# Mutations in a nanobody designed against 7,8-dihydroneopterin aldolase

The target was 7,8-dihydroneopterin aldolase from Alphaproteobacteria.

Target sequence: MNKSETIIQQVFLKDFEVICSIGVHKHEKKRPQKLLLNLELNVENIPSFGDKLEFAVCYEEIANKIRSIASRGHMNLIETFAERIVSCCEEDPRIKRIKIVIEKPGVIKGALSAGVTISRDVNQN

Starting nanobody, numbered sequentially along the chain: QVQLQESGGGLVQPGGSLRLSCSASGSFGSVIEKGWYRQALGKQRELVANIFGAGRTGYIDSVKGRFTISRDNAKNMVYLQMNSLKPEDTAVYFCNAGAFGSPDPFVFEDYWGQGTQVTVSS

A model of the two together, with the target as the first chain:
């Protein structure tokens, strides 16, 4: 098959700190806490000729949307936050895989952090 | 402006079934999540079921296996099929949508219906 060459890129946010009202405990419902996010998106693009790689998956837009999700109302579970982020990213059909790690630093004695990882294939033809 | 309207509530006997519908009017931006919440008398509103943009669903433990959330994106509808109803399911049920793009495409907003009463009498 001689398709146009498709580039597989990884677009990422590393150690992205987000302030979020999240958790089931009463003290968590009263004040926001810092979360640490690591997001990796595997993106299939058709390269443009010239000096541009594909900027069409904009990590700045994604970061802004994540902050907005985090700032709206209280979420009980980190999984809810993760699912909302995944849904936000899935809107772009070029994104084929999403990995997100969300951590609560310092909430468990003796551990640097506790959290969840979601890895998912999306927009599969 | 976006408006959500629930229908399908009512009075049923224990073990009965109801199907709730939620219609949306107006234009959403990017819809991230739709869901059903309920509020029993004297209690806080709680999530019952949700469905995300790619079709993934979630349920609270007390309704798993009895309730099914579904949607029709072309018609801007979300549904809750409620089977094997119990008196403890008695509550006002609210439709919810979380979306970007109204009015600012980078601002996430929650939208709520006015609620529909479900009463399961013993």
């Amino acid at each position: 098959m001689n398709k146009s060459e498709t580039i597989i890129q990884q677009v990422f946010l590393k150690d992205f700190e987000v302030i979020c009202s999240i958790g089931v405990h009463k003290h968590e419902k009263k004040r926001p806490q810092k979360l640490l996010l690591n997001l990796e998106l595997n993106v299939e693009n058709i390269p443009s000729f010239g000096d541009k790689l594909e900027f069409a998956v904009c990590y700045e837009e994604i970061a802004n949307k994540i902050r907005s999700i985090a700032s709206r109302g209280h979420m009980n579970l980190i999984e809810t936050f993760a699912e909302r982020i995944v849904s936000c990213c899935e809107e772009d059909p070029r994104i084929k895989r999403i990995k997100i790690v969300i951590e609560k630093p310092g909430v468990i004695k003796g551990a640097l952090s506790a959290g969840v990882t979601i890895s998912r294939d999306v927009n599969q033809n | 402006q976006v408006q959500l309207q629930e229908s399908g509530g009512g009075l049923v006997q224990p073990g009965g079934s109801l199907r709730l519908s939620c219609s949306a009017s107006g234009s959403f931006g990017s819809v991230i999540e739709k869901g059903w919440y309920r509020q029993a008398l004297g209690k806080q509103r709680e999530l019952v079921a949700n469905i995300f943009g790619a079709g993934r669903t979630g349920y609270i433990d007390s309704v798993k296996g009895r309730f099914t959330i579904s949607r029709d994106n072309a018609k801007n509808m979300v549904y809750l099929q409620m089977n094997s109803l119990k008196p403890e399911d008695t509550a006002v049920y609210f439709c919810n949508a979380g979306a970007f793009g109204s009015p600012d495409p980078f601002v996430f907003e929650d939208y709520w219906g006015q609620g529909t009463q479900v009463t399961v009498s013993s």

All structures and binding effects described here, however plausible, were computed rather than measured.

## Round 1: A54G and P103E

A54G in CDR2 and P103E in CDR3 gave a predicted gain over the starting design. A54 had only grazed target E90, whereas G54 formed a backbone hydrogen bond to it, perhaps helped by glycine's flexibility. Binder R56 gained packing on target V86, and binder F52 lost its packing on target R84. Position 103 had no stable contact before or after. Both mutations were kept, and this design became the reference.

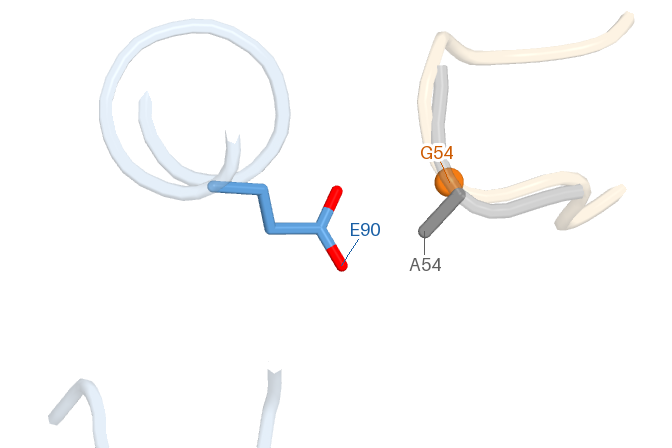
A54G beside target E90, with the old side chain in gray, the new in orange and target residues in blue. Only one of the repeated predictions is pictured each time, with dashes for its possible hydrogen bonds; only those that persist from model to model count as bonds in the text.

## Round 2: I32S and F106H

With I32S in CDR1 and F106H in CDR3, predicted binding was much weaker. I32 had packed against target R84, S87 and C88, and F106 against target E61, N64 and K65, all in helices. The variant could not be placed reliably. Loss of hydrophobic surface at either position was a plausible cause.

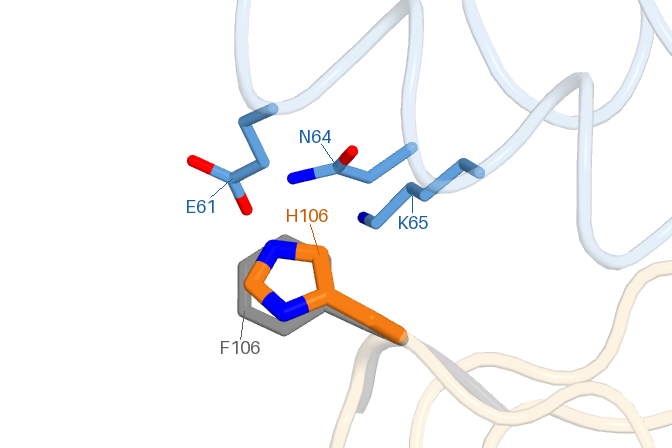
F106H with target E61, N64 and K65.

## Round 3: G54N and R56H

The CDR2 pair G54N and R56H came out far behind in the prediction. R56 had formed salt bridges with target E83 and E90; the shorter, largely neutral histidine instead hydrogen-bonded to target E83 and R120. N54 hydrogen-bonded to both glutamates, while binder I32 lost its backbone bond to target S87. The new neutral bonds apparently did not make up for these losses.

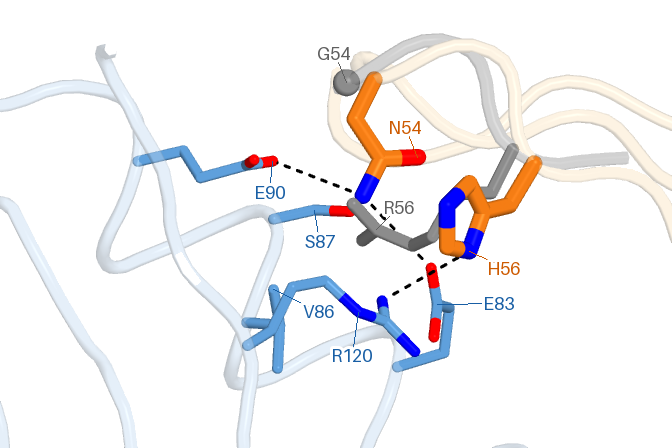
R56H and G54N with target E83, V86, S87, E90 and R120.

## Round 4: I32V and G53S

I32V and the CDR2 mutation G53S left predicted binding about the same, and neither was kept. The smaller valine no longer reached target C88 but retained the packing on R84 and S87 and the backbone bond to S87. S53 hydrogen-bonded to target S87, as the glycine backbone had.

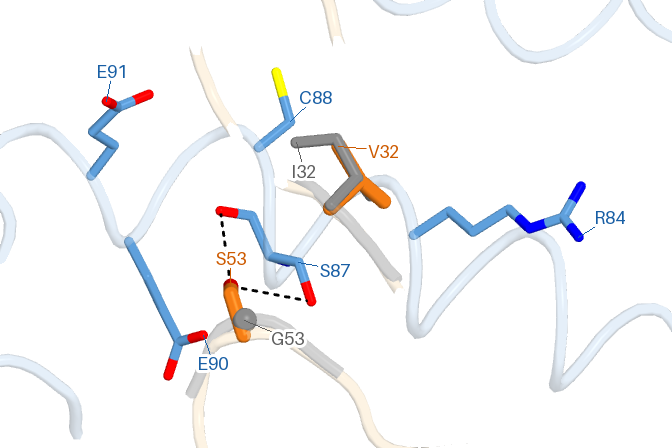
I32V and G53S with target R84, S87, C88, E90 and E91.

## Round 5: F100K and P105L

F100K and P105L in CDR3 produced a large predicted loss, with no dependable binding pose. F100 had rested on target K65 and I69, so lysine would have brought positive charge to a hydrophobic spot beside another lysine. P105 had only brushed target K65, although its rigid ring may have shaped the loop.

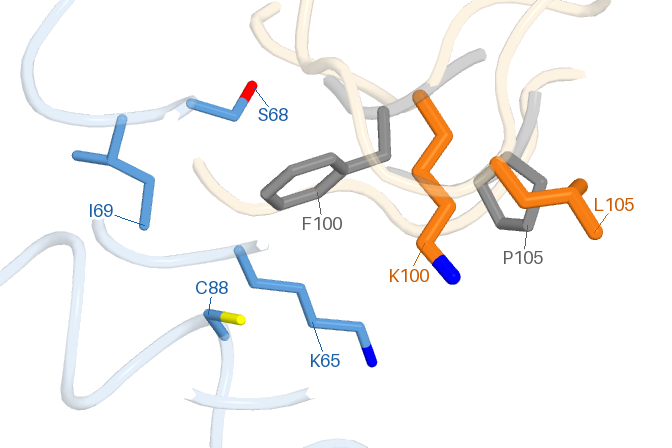
F100K and P105L with target K65, S68, I69 and C88.

## Round 6: I32P and P105A

After I32P and P105A, the modelled interface deteriorated. P32 still packed against target R84 and C88 and kept the backbone bond to S87, but no longer packed against that serine. Binder R56 lost contact with target V86. A105 was as peripheral as the proline it replaced, so poorer packing or altered flexibility in either loop may have been responsible.

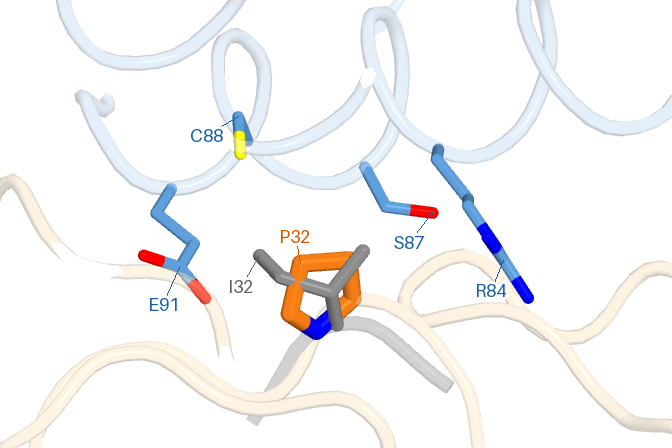
I32P with target R84, S87, C88 and E91.

## Round 7: F108Q and E109D

The CDR3 mutations F108Q and E109D made predicted binding far weaker. F108 had covered target S68, I69 and R72, with a backbone bond to S68; glutamine retained only the R72 contact. D109 lost glutamate's marginal contact with that arginine. Binder F106 also lost its backbone bond to target S68, and binder I32 its packing on target C88, suggesting that the ring at 108 had helped seat the wider interface.

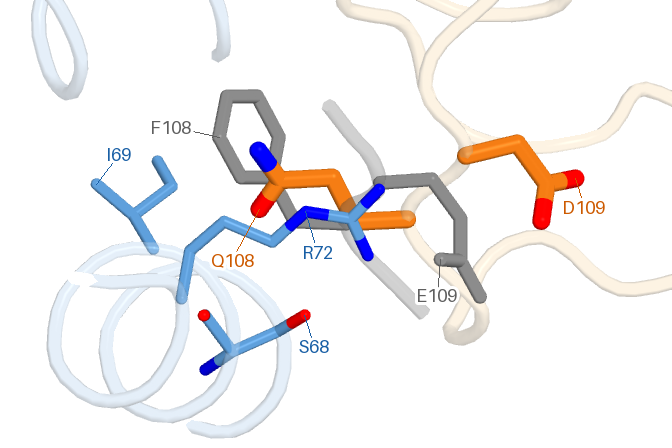
F108Q and E109D with target S68, I69 and R72.

## Round 8: E33Q and F100Q

Combining E33Q in CDR1 with F100Q brought a large predicted loss and left the pose uncertain. Neutral glutamine could not reproduce the salt bridge from E33 to target R84, and was probably a poor substitute for the F100 ring against target K65 and I69. The two effects could not be separated.

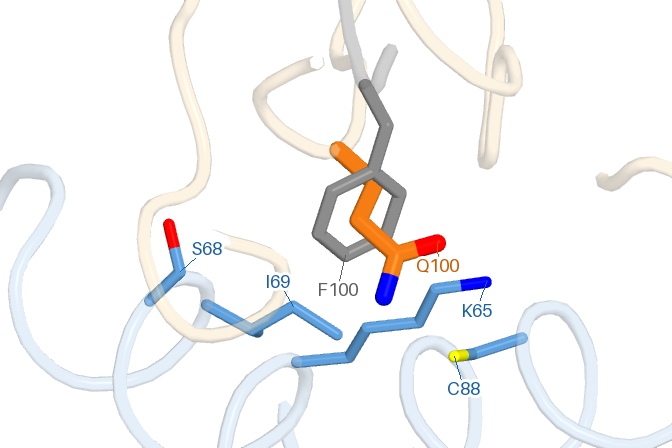
F100Q, overlaid on the reference pose, with target K65, S68, I69 and C88.

## Round 9: G98L and D110G

G98L and D110G in CDR3 came out ahead in the prediction, and both entered the reference. G98 had made no stable contact, whereas leucine packed against target R84, plausibly filling spare space. Position 110 remained at the fringe of target R72, and binder F108 gave up its backbone bond to target S68. Either the added packing or a more flexible loop could have helped.

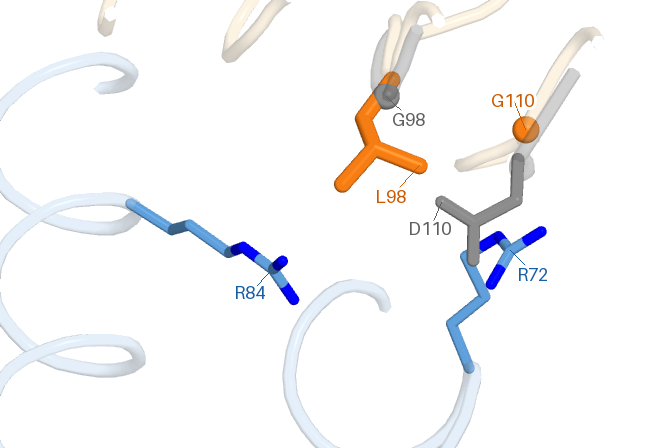
D110G and G98L with target R72 and R84.

## Round 10: G53S and F106Q

G53S with F106Q finished level with the reference in the prediction and was set aside. Q106 lost the ring's packing on target E61 and K65, but added a hydrogen bond to N64 and kept the backbone bond to S68. Binder positions 32, 53 and 54 lost their backbone bonds to the target, while binder F108 regained its own. These changes may have roughly cancelled.

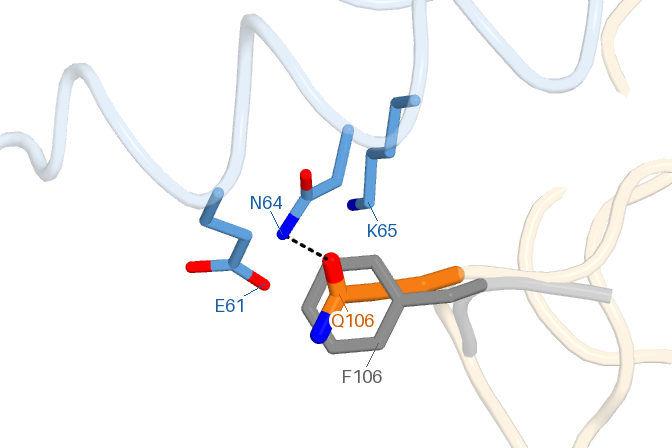
F106Q with target E61, N64 and K65.

## Round 11: F52I and G53S

With F52I and G53S in CDR2, the modelled interface deteriorated sharply, and no reliable pose emerged. F52 had lain against target E83, and the G53 backbone had bonded to target S87. Because G53S had been tolerated in two other pairings, replacing the flat ring with a branched side chain was the likelier cause.

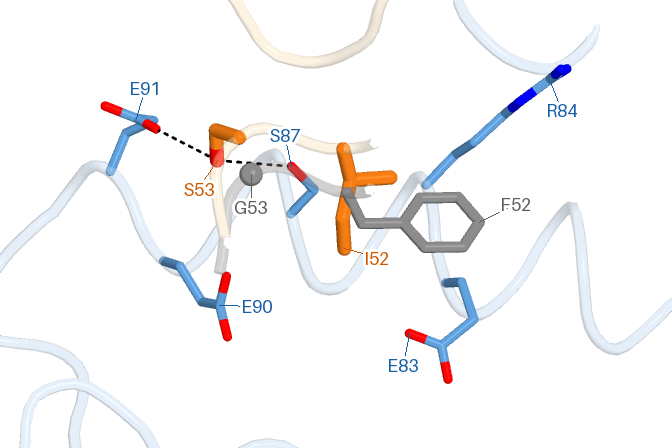
F52I and G53S with target E83, R84, S87, E90 and E91.

## Round 12: S30T and F106Y

S30T in CDR1 and F106Y made no appreciable difference to predicted binding, so the reference stood. Threonine exchanged serine's hydrogen bond to target E91 for packing on it. Tyrosine reproduced phenylalanine's contacts with target E61, N64, K65 and S68, and its hydroxyl offered no evident advantage.

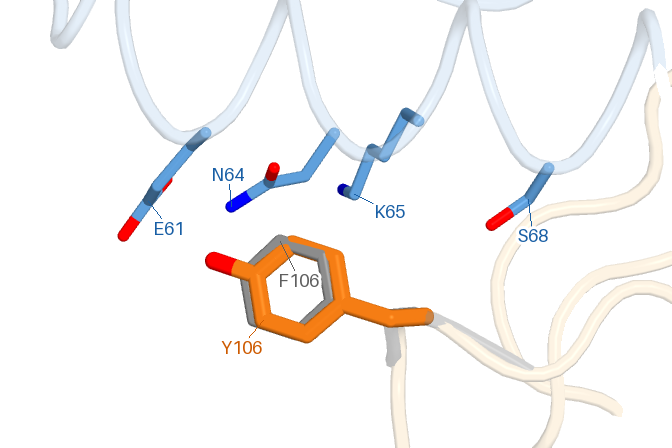
F106Y with target E61, N64, K65 and S68.

## Round 13: S30E and F106W

S30E and F106W resulted in a predicted loss. E30 formed a salt bridge with target K65, but put negative charge against target E91, to which serine had hydrogen-bonded. W106 preserved the contacts of F106. Repulsion at position 30 was therefore a reasonable explanation, although a cost from tryptophan's bulk could not be excluded.

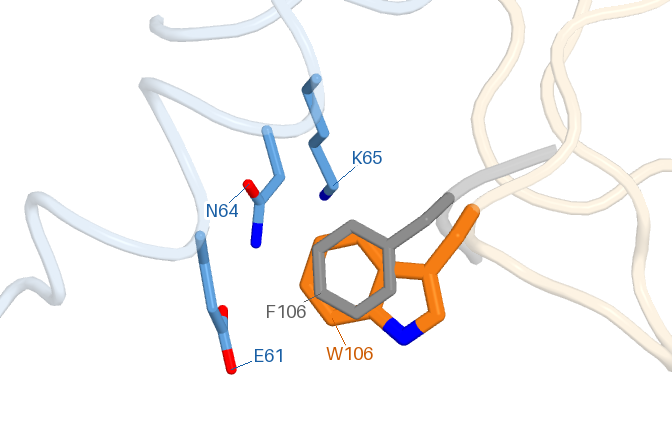
F106W with target E61, N64 and K65.

## Round 14: I32R and R56H

The variant carrying I32R and R56H fell far behind in the prediction and could not be positioned with confidence. Arginine would have placed a long, positive side chain where isoleucine had packed against target R84, itself positive. R56H again removed the arginine that paired with target E83 and E90.

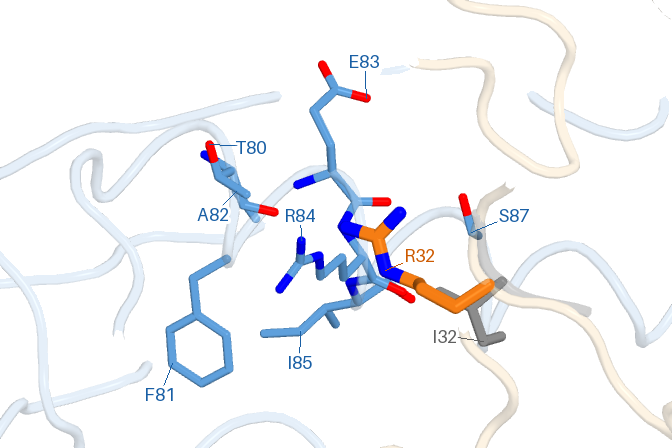
I32R, overlaid on the reference pose, with target residues T80 to I85 and S87.

## Round 15: S30Q and G101N

With S30Q and the CDR3 mutation G101N, predicted binding was stronger, and the variant became the reference. Serine had bonded only to target E91. The longer glutamine hydrogen-bonded to target K65, E91 and the C88 backbone, and packed against C88 and E91. Its neutral amide, both donor and acceptor, probably suited this site of mixed charge. Position 101 made no lasting contact in either form, though an indirect contribution remained possible.

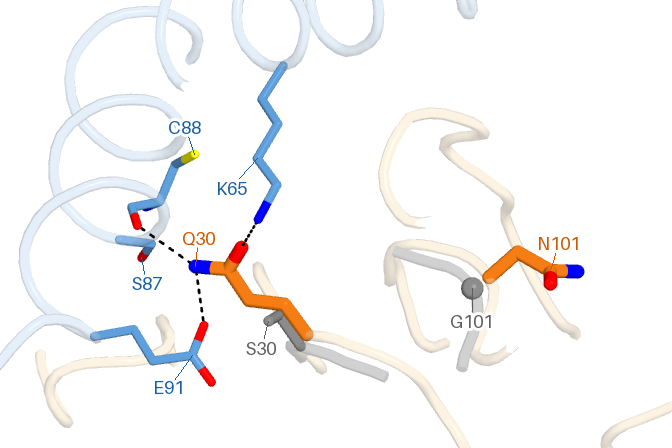
S30Q and G101N with target K65, S87, C88 and E91.

## Round 16: E33Y and G54R

E33Y and G54R led to a large predicted loss, without a trustworthy pose. Tyrosine removed the charge that had paired with target R84. Arginine might have complemented target E90, but it could also have crowded the place where the G54 backbone had bonded to that residue.

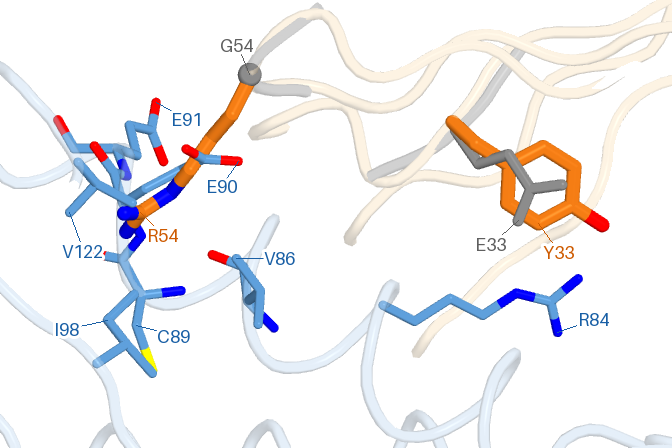
E33Y and G54R, overlaid on the reference pose, with target residues including R84, V86, E90 and E91.

## Round 17: L98P and G110D

L98P and the reversion G110D left predicted binding much weaker. P98, like leucine in the current reference, only skimmed target R72 and R84, and D110 gained packing and a salt bridge with target R72. Binder I32 and F100 added packing, but binder R56 lost its hold on target V86 and E90. These mixed changes did not readily explain so large a loss; proline may have strained the base of CDR3.

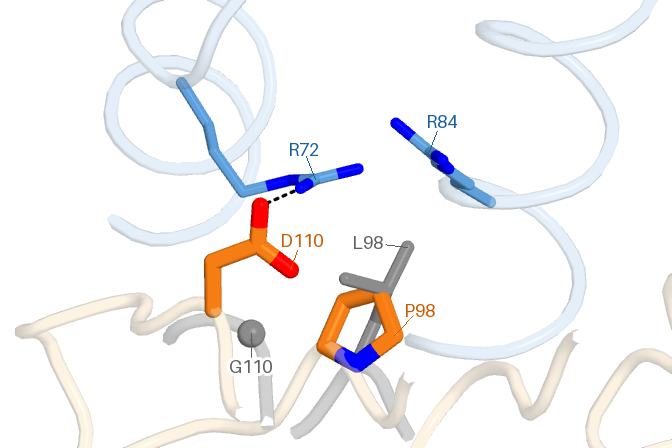
L98P and G110D with target R72 and R84.

## The final design and what the predictions favored

The best design came from round 15 and carried S30Q, A54G, G98L, G101N, P103E and D110G. It came out far ahead of the start in the prediction, with a confidently modelled interface.

Final nanobody: QVQLQESGGGLVQPGGSLRLSCSASGSFGQVIEKGWYRQALGKQRELVANIFGGGRTGYIDSVKGRFTISRDNAKNMVYLQMNSLKPEDTAVYFCNALAFNSEDPFVFEGYWGQGTQVTVSS

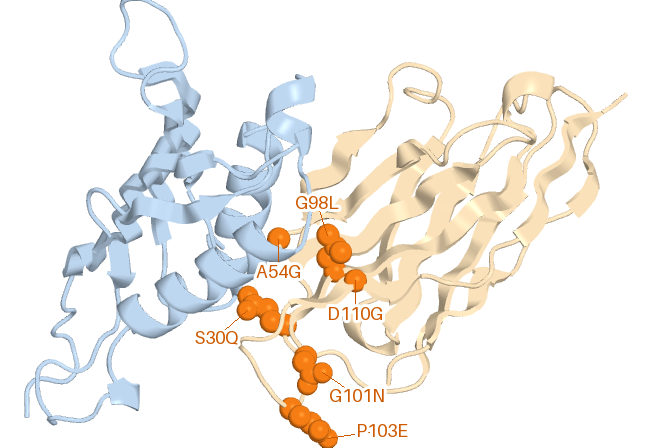
The final complex, with the target in pale blue, the binder in pale orange and side chains that differ from the start as orange spheres.

The predictions favored hydrophobic packing on the target's helices: binder F100 and F108 around target I69, binder F52 on target E83, and isoleucine or valine at binder position 32 against target R84 and S87. Binder position 106 was more permissive, accepting tyrosine or glutamine in the pairings tested.

Around this packing, they favored complementary polar groups: binder E33 opposite target R84, binder R56 opposite target E83 and E90, and a neutral glutamine at binder position 30 between target K65 and E91. The preferred binder also had glycines at 53 and 54, whose backbones bonded to the target, and L98 together with G110.

Changes to avoid in the binder, according to the predictions, included polar or charged replacements at 32, 100 and 108, isoleucine at 52, loss of charge at 33 or 56, larger residues at 54, glutamate at 30, and proline at 32 or 98. Because every round paired two mutations, these preferences for individual positions remained inferences.